Edits to a minibinder against a bacterial tRNA-specific adenosine deaminase

The target was a bacterial tRNA-specific adenosine deaminase.

Target sequence: MRKEWDEYFLDIAFQVASRSTCNRLAVGAVVVKDKRIKGTGYNGAPHGLPHCLEVGCLMEGEHCLRTIHAEINALLECSPEERQGATMYVTDYPCERCALVIVQSGIKRLVYARPYHVNHDWLLEAGIEIVHLPR

Starting binder sequence: GMTVREMRRMVENVLASFLARHGSELANERPGDFFSRFLDEAERELRRIKRERGEPISSREKQLFYAFALAIFLNYLAAWRKANQ

All structures and binding outcomes described here were predicted by computation, and none was measured.

The first design carried Pro31Leu, in helix 2 of the binder, and its predicted binding was much weaker than that of the start. The proline had rested against target Leu76, whereas the leucine variant could not be placed reliably on the target. Both residues are nonpolar, so the loss may reflect proline's compact shape or its restraint on the backbone. The start remained the running best.

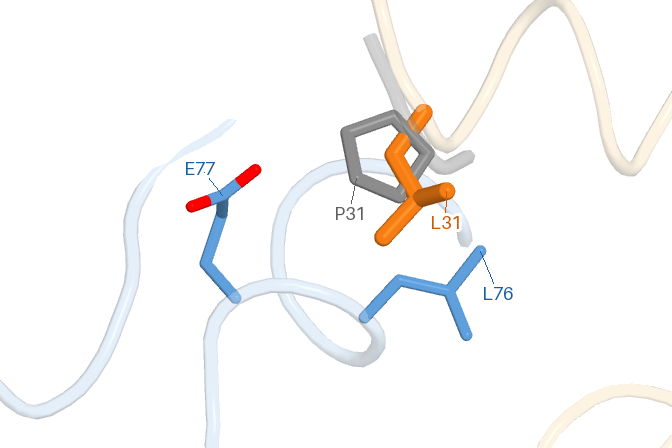
Pro31Leu near target Leu76 and Glu77, with the old side chain in gray, the new one in orange and target residues in blue. These views use one predicted model apiece and draw its polar contacts as dashes; a bond that most other predictions lack is treated as absent in the text.

Glu29Lys, in the loop before helix 2, was predicted to be very harmful. The glutamate had only grazed target His47, yet lysine left the binder without a well-defined placement. Reversing the charge may have mattered, but so faint a contact did not explain the loss.

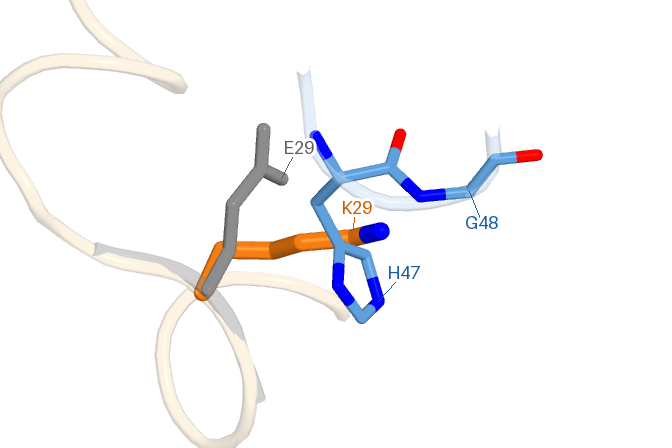
Glu29Lys, overlaid on the earlier design's pose, beside target His47 and Gly48.

The next design combined Glu29Gln in the loop with Asp33Glu and Ser36Glu in helix 2, and predicted binding was stronger. Binder Ser36 had scarcely reached target Ile68, Ile72 and Arg97. The longer glutamate lay against both isoleucines, hydrogen-bonded to the backbone of target His69 and formed a salt bridge with Arg97. Binder Glu33 kept the contact with target Pro46 and added Ile68, but gave up the hydrogen bonds to Asn73, while Gln29 still only brushed target His47. The reach and charge of Glu36 offered a plausible explanation, although no edit was isolated. All three passed into the new running best.

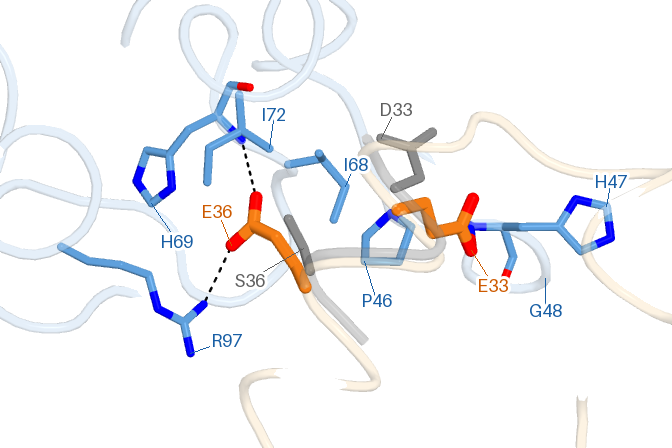
Asp33Glu and Ser36Glu among target Pro46, Ile68, His69, Ile72 and Arg97.

With Phe35Ile and Glu43Gln in helix 2 and Ser59Arg in helix 3, predicted binding became much weaker. In the running best, Phe35 had sat against target Ile72, Leu76 and Val101, Glu43 had paired with target Arg97, and Ser59 had touched target Trp122. The variant gave no dependable complex. It shrank a hydrophobic side chain and removed a negative charge at once, and either could have been costly.

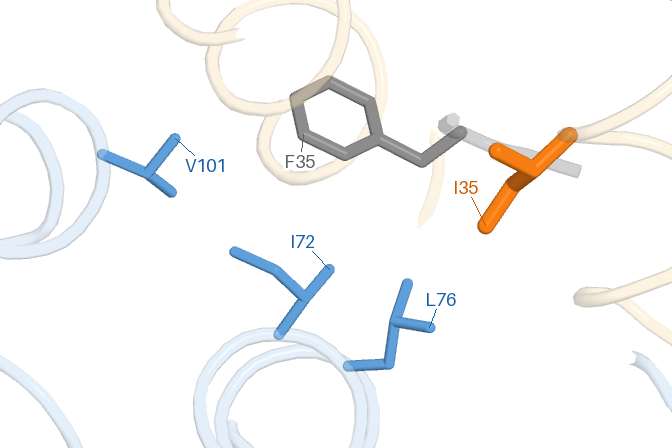
Phe35Ile with target Ile72, Leu76 and Val101.

Glu33Met and Glu36Trp, both in helix 2, were together predicted to be harmful. The methionine lost target Pro46 and Ile68 and only skimmed Asn73. The tryptophan covered target Ile68, His69, Ile72 and Arg97, but without the glutamate's hydrogen bond or salt bridge. Binder Phe35 also lost target Val101, and binder Leu39 lost target Arg97. Bulk seemed a poor substitute for polar pairing here.

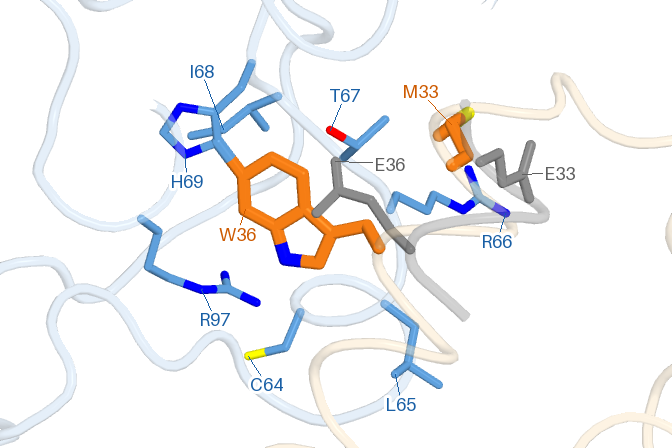
Glu36Trp and Glu33Met near the target segment from Cys64 to His69 and target Arg97.

Another design paired Ser59Arg with Ala71Lys, both in helix 3, and had stronger predicted binding. The arginine kept the serine's contact with target Trp122 and added a salt bridge to Glu125, as a long, positive side chain can. Binder position 71 made no lasting contact before or after. Elsewhere, binder Lys62 gained a salt bridge with target Glu96, Glu33 a backbone hydrogen bond to target Asn73, and Phe73 a contact with target Leu76. The contacts pointed toward Arg59, though an indirect effect of Lys71 could not be excluded. Both edits joined the running best.

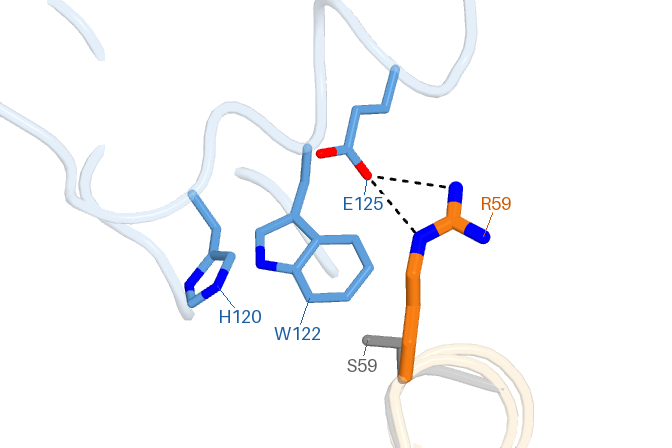
Ser59Arg beside target His120, Trp122 and Glu125.

Lys62Arg and Leu77Ile, in helix 3, made predicted binding much weaker. The lysine had touched target Trp122 while pairing with Glu96. The arginine lay against target Leu100 and Trp122 but made no salt bridge, and Ile77 lost the leucine's faint contact with target Leu76. Arginine's broader tip may have fitted poorly despite the conserved charge, but the two edits were not separated.

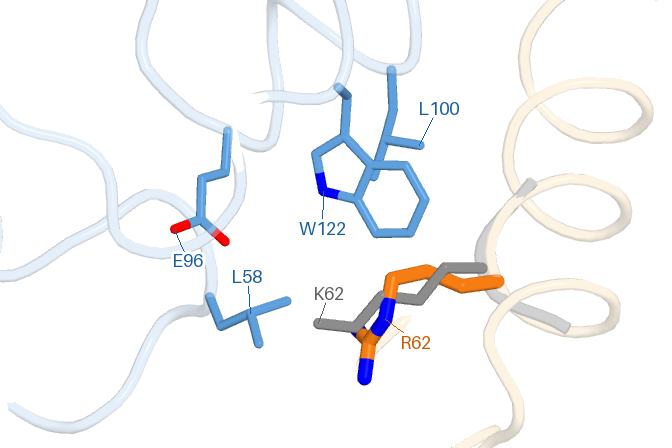
Lys62Arg with target Glu96, Leu100 and Trp122.

On its own, Tyr66Ile in helix 3 was predicted to be harmful. Isoleucine still touched target Leu100 and Val101, as tyrosine had, but binder Phe35 lost target Val101 and binder Lys62 lost its salt bridge with target Glu96. The large aromatic side chain may therefore have helped to hold its neighbors in position.

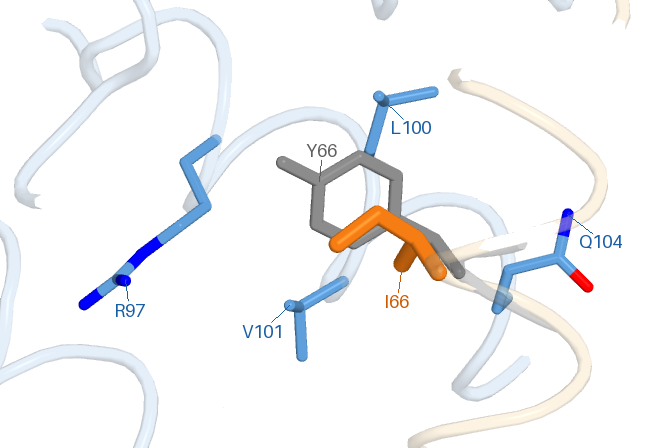
Tyr66Ile facing target Arg97, Leu100, Val101 and Gln104.

A design with Asn28Ser in helix 1 and Glu36Ser in helix 2 showed much weaker predicted binding. The glutamate had contacted target Ile68 and Ile72, hydrogen-bonded to His69 and paired with Arg97. Returning to serine left only a backbone hydrogen bond to Arg97. Binder position 28 lost its glancing contact with target His47, and binder Glu33 lost its bond to target Asn73. The result fitted a need for a long acidic residue at position 36, although Asn28Ser may have contributed.

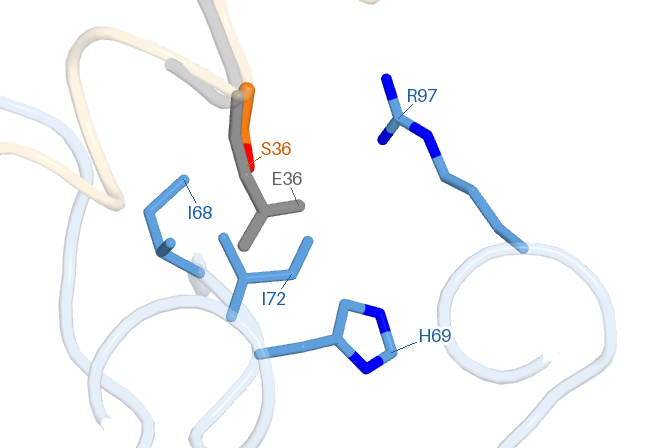
Glu36Ser with target Ile68, His69, Ile72 and Arg97.

Gln63Val, in helix 3, was predicted to be very helpful. Both the old and new side chains rested on target Trp122. With valine present, binder Arg59 gained a salt bridge to target Asp121, while binder Phe35 lost contact with target Leu76. A compact nonpolar group probably suited the tryptophan ring better than a flexible amide, and may have let the nearby arginine settle differently. The edit was carried into the running best.

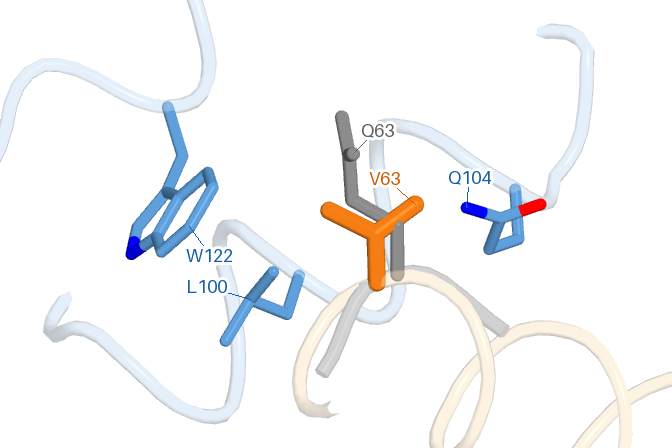
Gln63Val near target Leu100, Gln104 and Trp122.

Arg59Trp, Tyr66His and Arg81Tyr were made together in helix 3, and predicted binding was far weaker. Binder Arg59 had paired with target Asp121 and Glu125, Tyr66 had covered target Leu100 and Val101, and Arg81 had hardly reached target Leu76. No convincing arrangement emerged for the variant. Tryptophan cannot form salt bridges, and histidine is smaller and more polar than tyrosine, so there were several possible causes.

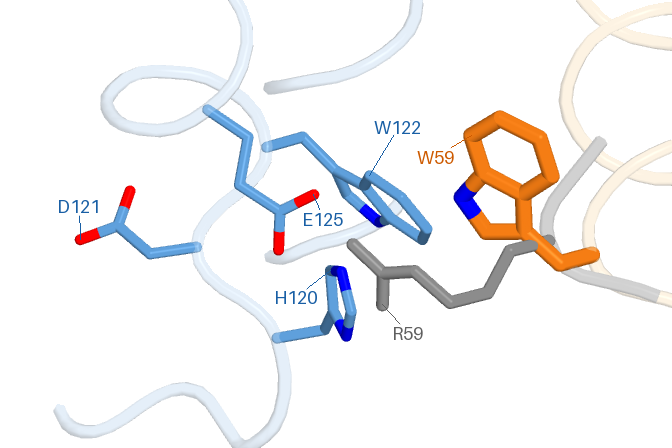
Arg59Trp beside target His120, Asp121, Trp122 and Glu125.

The helix 2 pair Phe35Trp and Leu39Glu was predicted to be very harmful. The phenylalanine had fitted against target Ile72 and Val101, and the leucine had lain along target Arg97. The variant's placement was too uncertain to read new contacts. Tryptophan may have been too large for the patch, or glutamate, despite its complementary charge, may have failed to replace leucine's nonpolar contact.

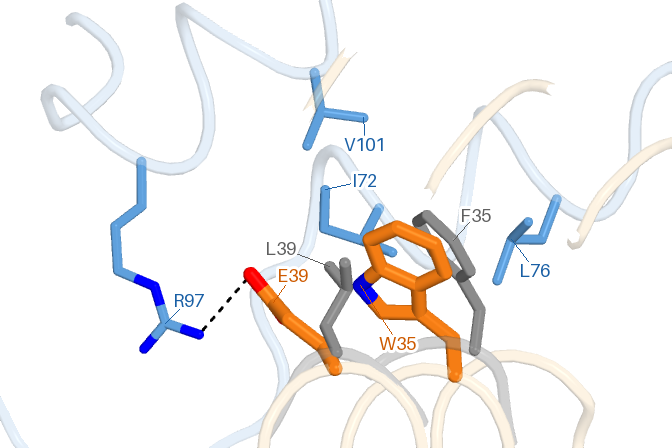
Phe35Trp and Leu39Glu with target Ile72, Leu76, Arg97 and Val101.

Glu43Gln, this time made alone in helix 2, gave much weaker predicted binding. The salt bridge with target Arg97 dwindled to a faint contact. Binder Glu36 also stopped packing against target His69, and binder Arg59 lost target Asp121. New contacts from binder Phe35 to target Leu76 and from Tyr66 to target Arg97 did not compensate. Because glutamine is nearly the same size as glutamate, the missing negative charge was the likely cause.

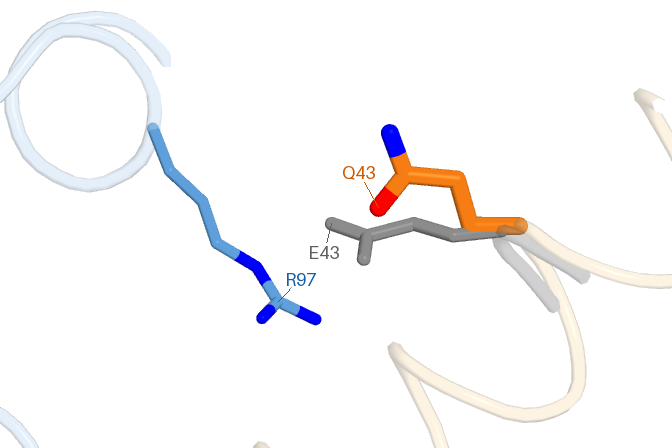
Glu43Gln opposite target Arg97.

For the design combining Glu33Ser in helix 2 with Lys62Arg and Ala67Val in helix 3, predicted binding was far weaker. Binder Glu33 had engaged target Ile68 and Asn73, Lys62 target Glu96 and Trp122, and Ala67 target Gln104. The variant had no trustworthy position on the target, so its contacts could not explain the result. Lys62Arg had now appeared in two weaker designs, though never alone.

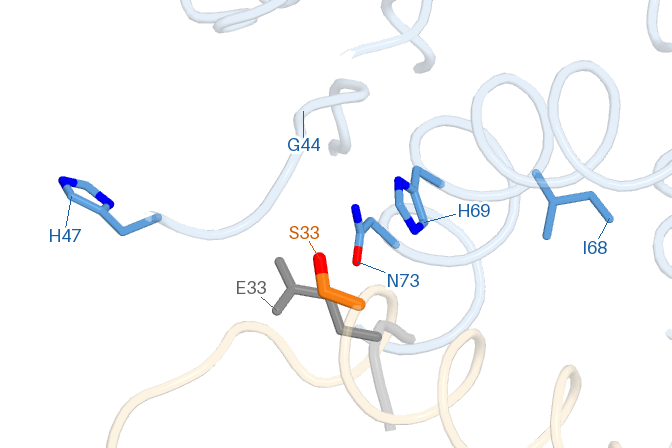
Glu33Ser among target Gly44, His47, Ile68, His69 and Asn73.

Glu43Asp, in helix 2, was predicted to be harmless, with the outcome about unchanged. The shorter aspartate gave up the salt bridge and only grazed target Arg97, while binder Tyr66 gained a contact with that arginine. Glutamine had lost the same bridge and fared much worse, which suggested that negative charge near Arg97 mattered more than direct pairing. The running best kept Glu43.

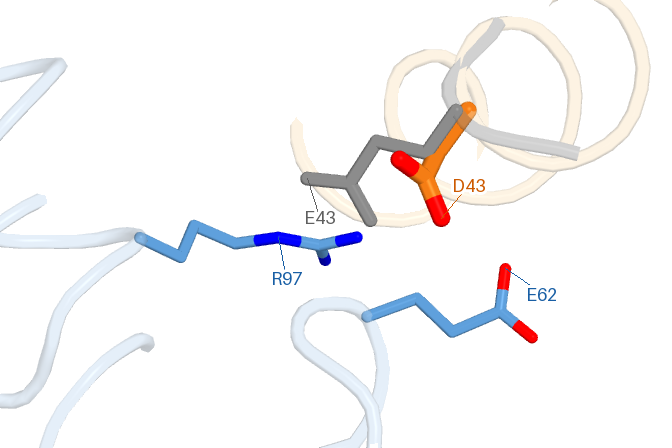
Glu43Asp with target Glu62 and Arg97.

Leu39Ala in helix 2 and Leu74Ile in helix 3 together left predicted binding much weaker. Binder Leu39 had leaned on target Arg97, whereas Leu74 had made only marginal contact with target Leu76 and Arg83. The new complex was poorly defined. Alanine was probably too short to replace the leucine contact, but a contribution from isoleucine's different branching remained possible.

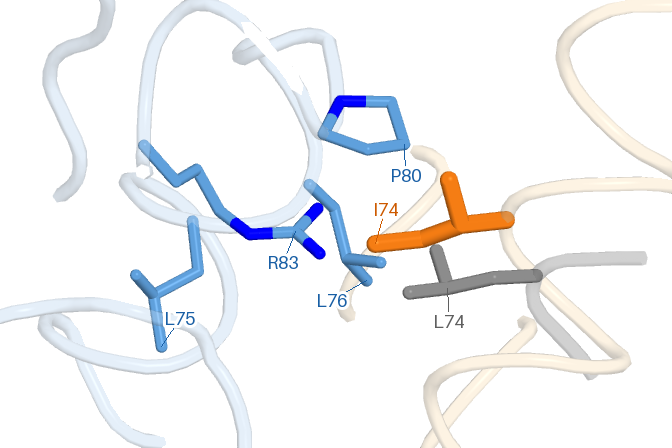
Leu74Ile near target Leu75, Leu76, Pro80 and Arg83.

Glu36Met and Glu43Thr in helix 2, with Arg59Leu in helix 3, were predicted to be very harmful. Both glutamates had formed salt bridges with target Arg97, and the arginine had done so with target Asp121 and Glu125. All three replacements were uncharged, and the binder could no longer be positioned with confidence. Lost charge pairing was a reasonable explanation, though each edit's share was unknown.

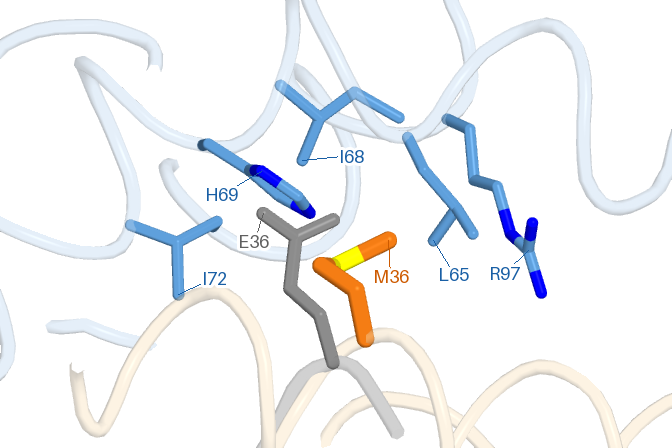
Glu36Met with target Leu65, Ile68, His69, Ile72 and Arg97.

When Leu39Ile in helix 2 was combined with Leu70His in helix 3, predicted binding was much weaker. Binder Leu70 had nestled among target Val101, Gln104 and Ser105, and Leu39 had contacted target Arg97. The prediction did not settle on a reliable complex. A polar ring may have been unwelcome beside Val101, although every design that changed Leu39 had also fared badly.

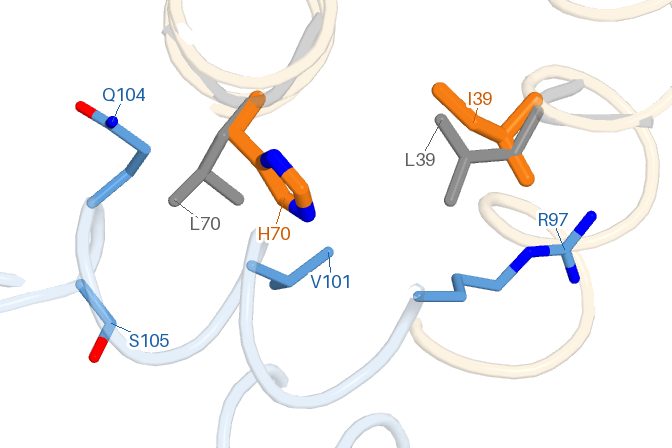
Leu70His and Leu39Ile, overlaid on the earlier design's pose, with target Arg97, Val101, Gln104 and Ser105.

A design carrying Glu33Trp and Glu43Asp in helix 2 and Tyr66Val in helix 3 had weaker predicted binding. The tryptophan traded target Ile68 and Asn73 for Gly44, Ala45 and His69, and the aspartate again only brushed target Arg97. The valine kept target Leu100 and Val101, but binder Phe35 shifted from target Val101 to Leu76, and binder Leu70 lost target Ser105. Since Glu43Asp alone had changed little, the other two edits were the likelier causes, with Tyr66Val echoing Tyr66Ile.

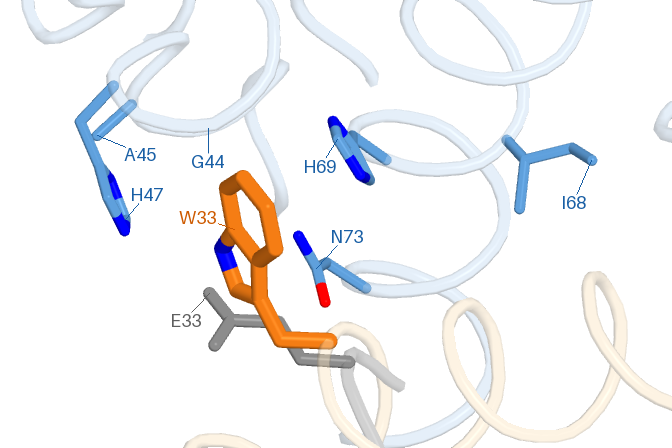
Glu33Trp among target Gly44, Ala45, Ile68, His69 and Asn73.

The best design overall was the one produced by Gln63Val, which also carried Glu29Gln, Asp33Glu, Ser36Glu, Ser59Arg and Ala71Lys. Its predicted binding was much stronger than that of the start, and its interface was modelled with confidence.

Final binder sequence: GMTVREMRRMVENVLASFLARHGSELANQRPGEFFERFLDEAERELRRIKRERGEPISRREKVLFYAFALKIFLNYLAAWRKANQ

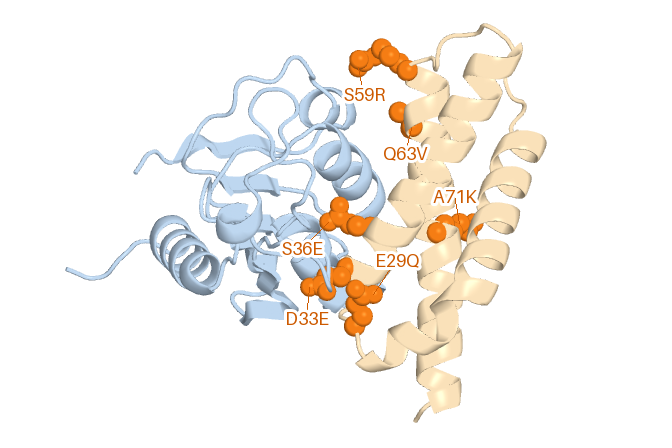
The whole final complex, with the target in pale blue, the binder in pale orange and side chains that differ from the start as orange spheres.

The predictions favored a binder whose helices 2 and 3 matched the target's charges around a nonpolar center. On helix 2, Glu36, Asp40 and Glu43 surrounded target Arg97, with Leu39 lying against it. Position 36 did best as a glutamate, long enough to reach target His69 as well, while position 43 accepted either acidic residue. Binder Glu33 added contacts with target Ile68 and Asn73. On helix 3, the favored charges were positive, with Arg59 facing target Asp121 and Glu125 and Lys62 facing target Glu96.

For nonpolar contact, the predictions most clearly favored a compact valine at binder position 63 against target Trp122 and a large tyrosine at 66 over target Leu100 and Val101. Binder Phe35, Ala67, Leu70 and Phe73 completed that surface. Single edits argued against neutralizing Glu43, shrinking Tyr66, replacing Pro31 with leucine and placing lysine at position 29. Combined edits argued, less directly, against removing the charge at 36 or 59, resizing Phe35, making position 70 polar, and even conservative substitutions at Leu39 or Lys62.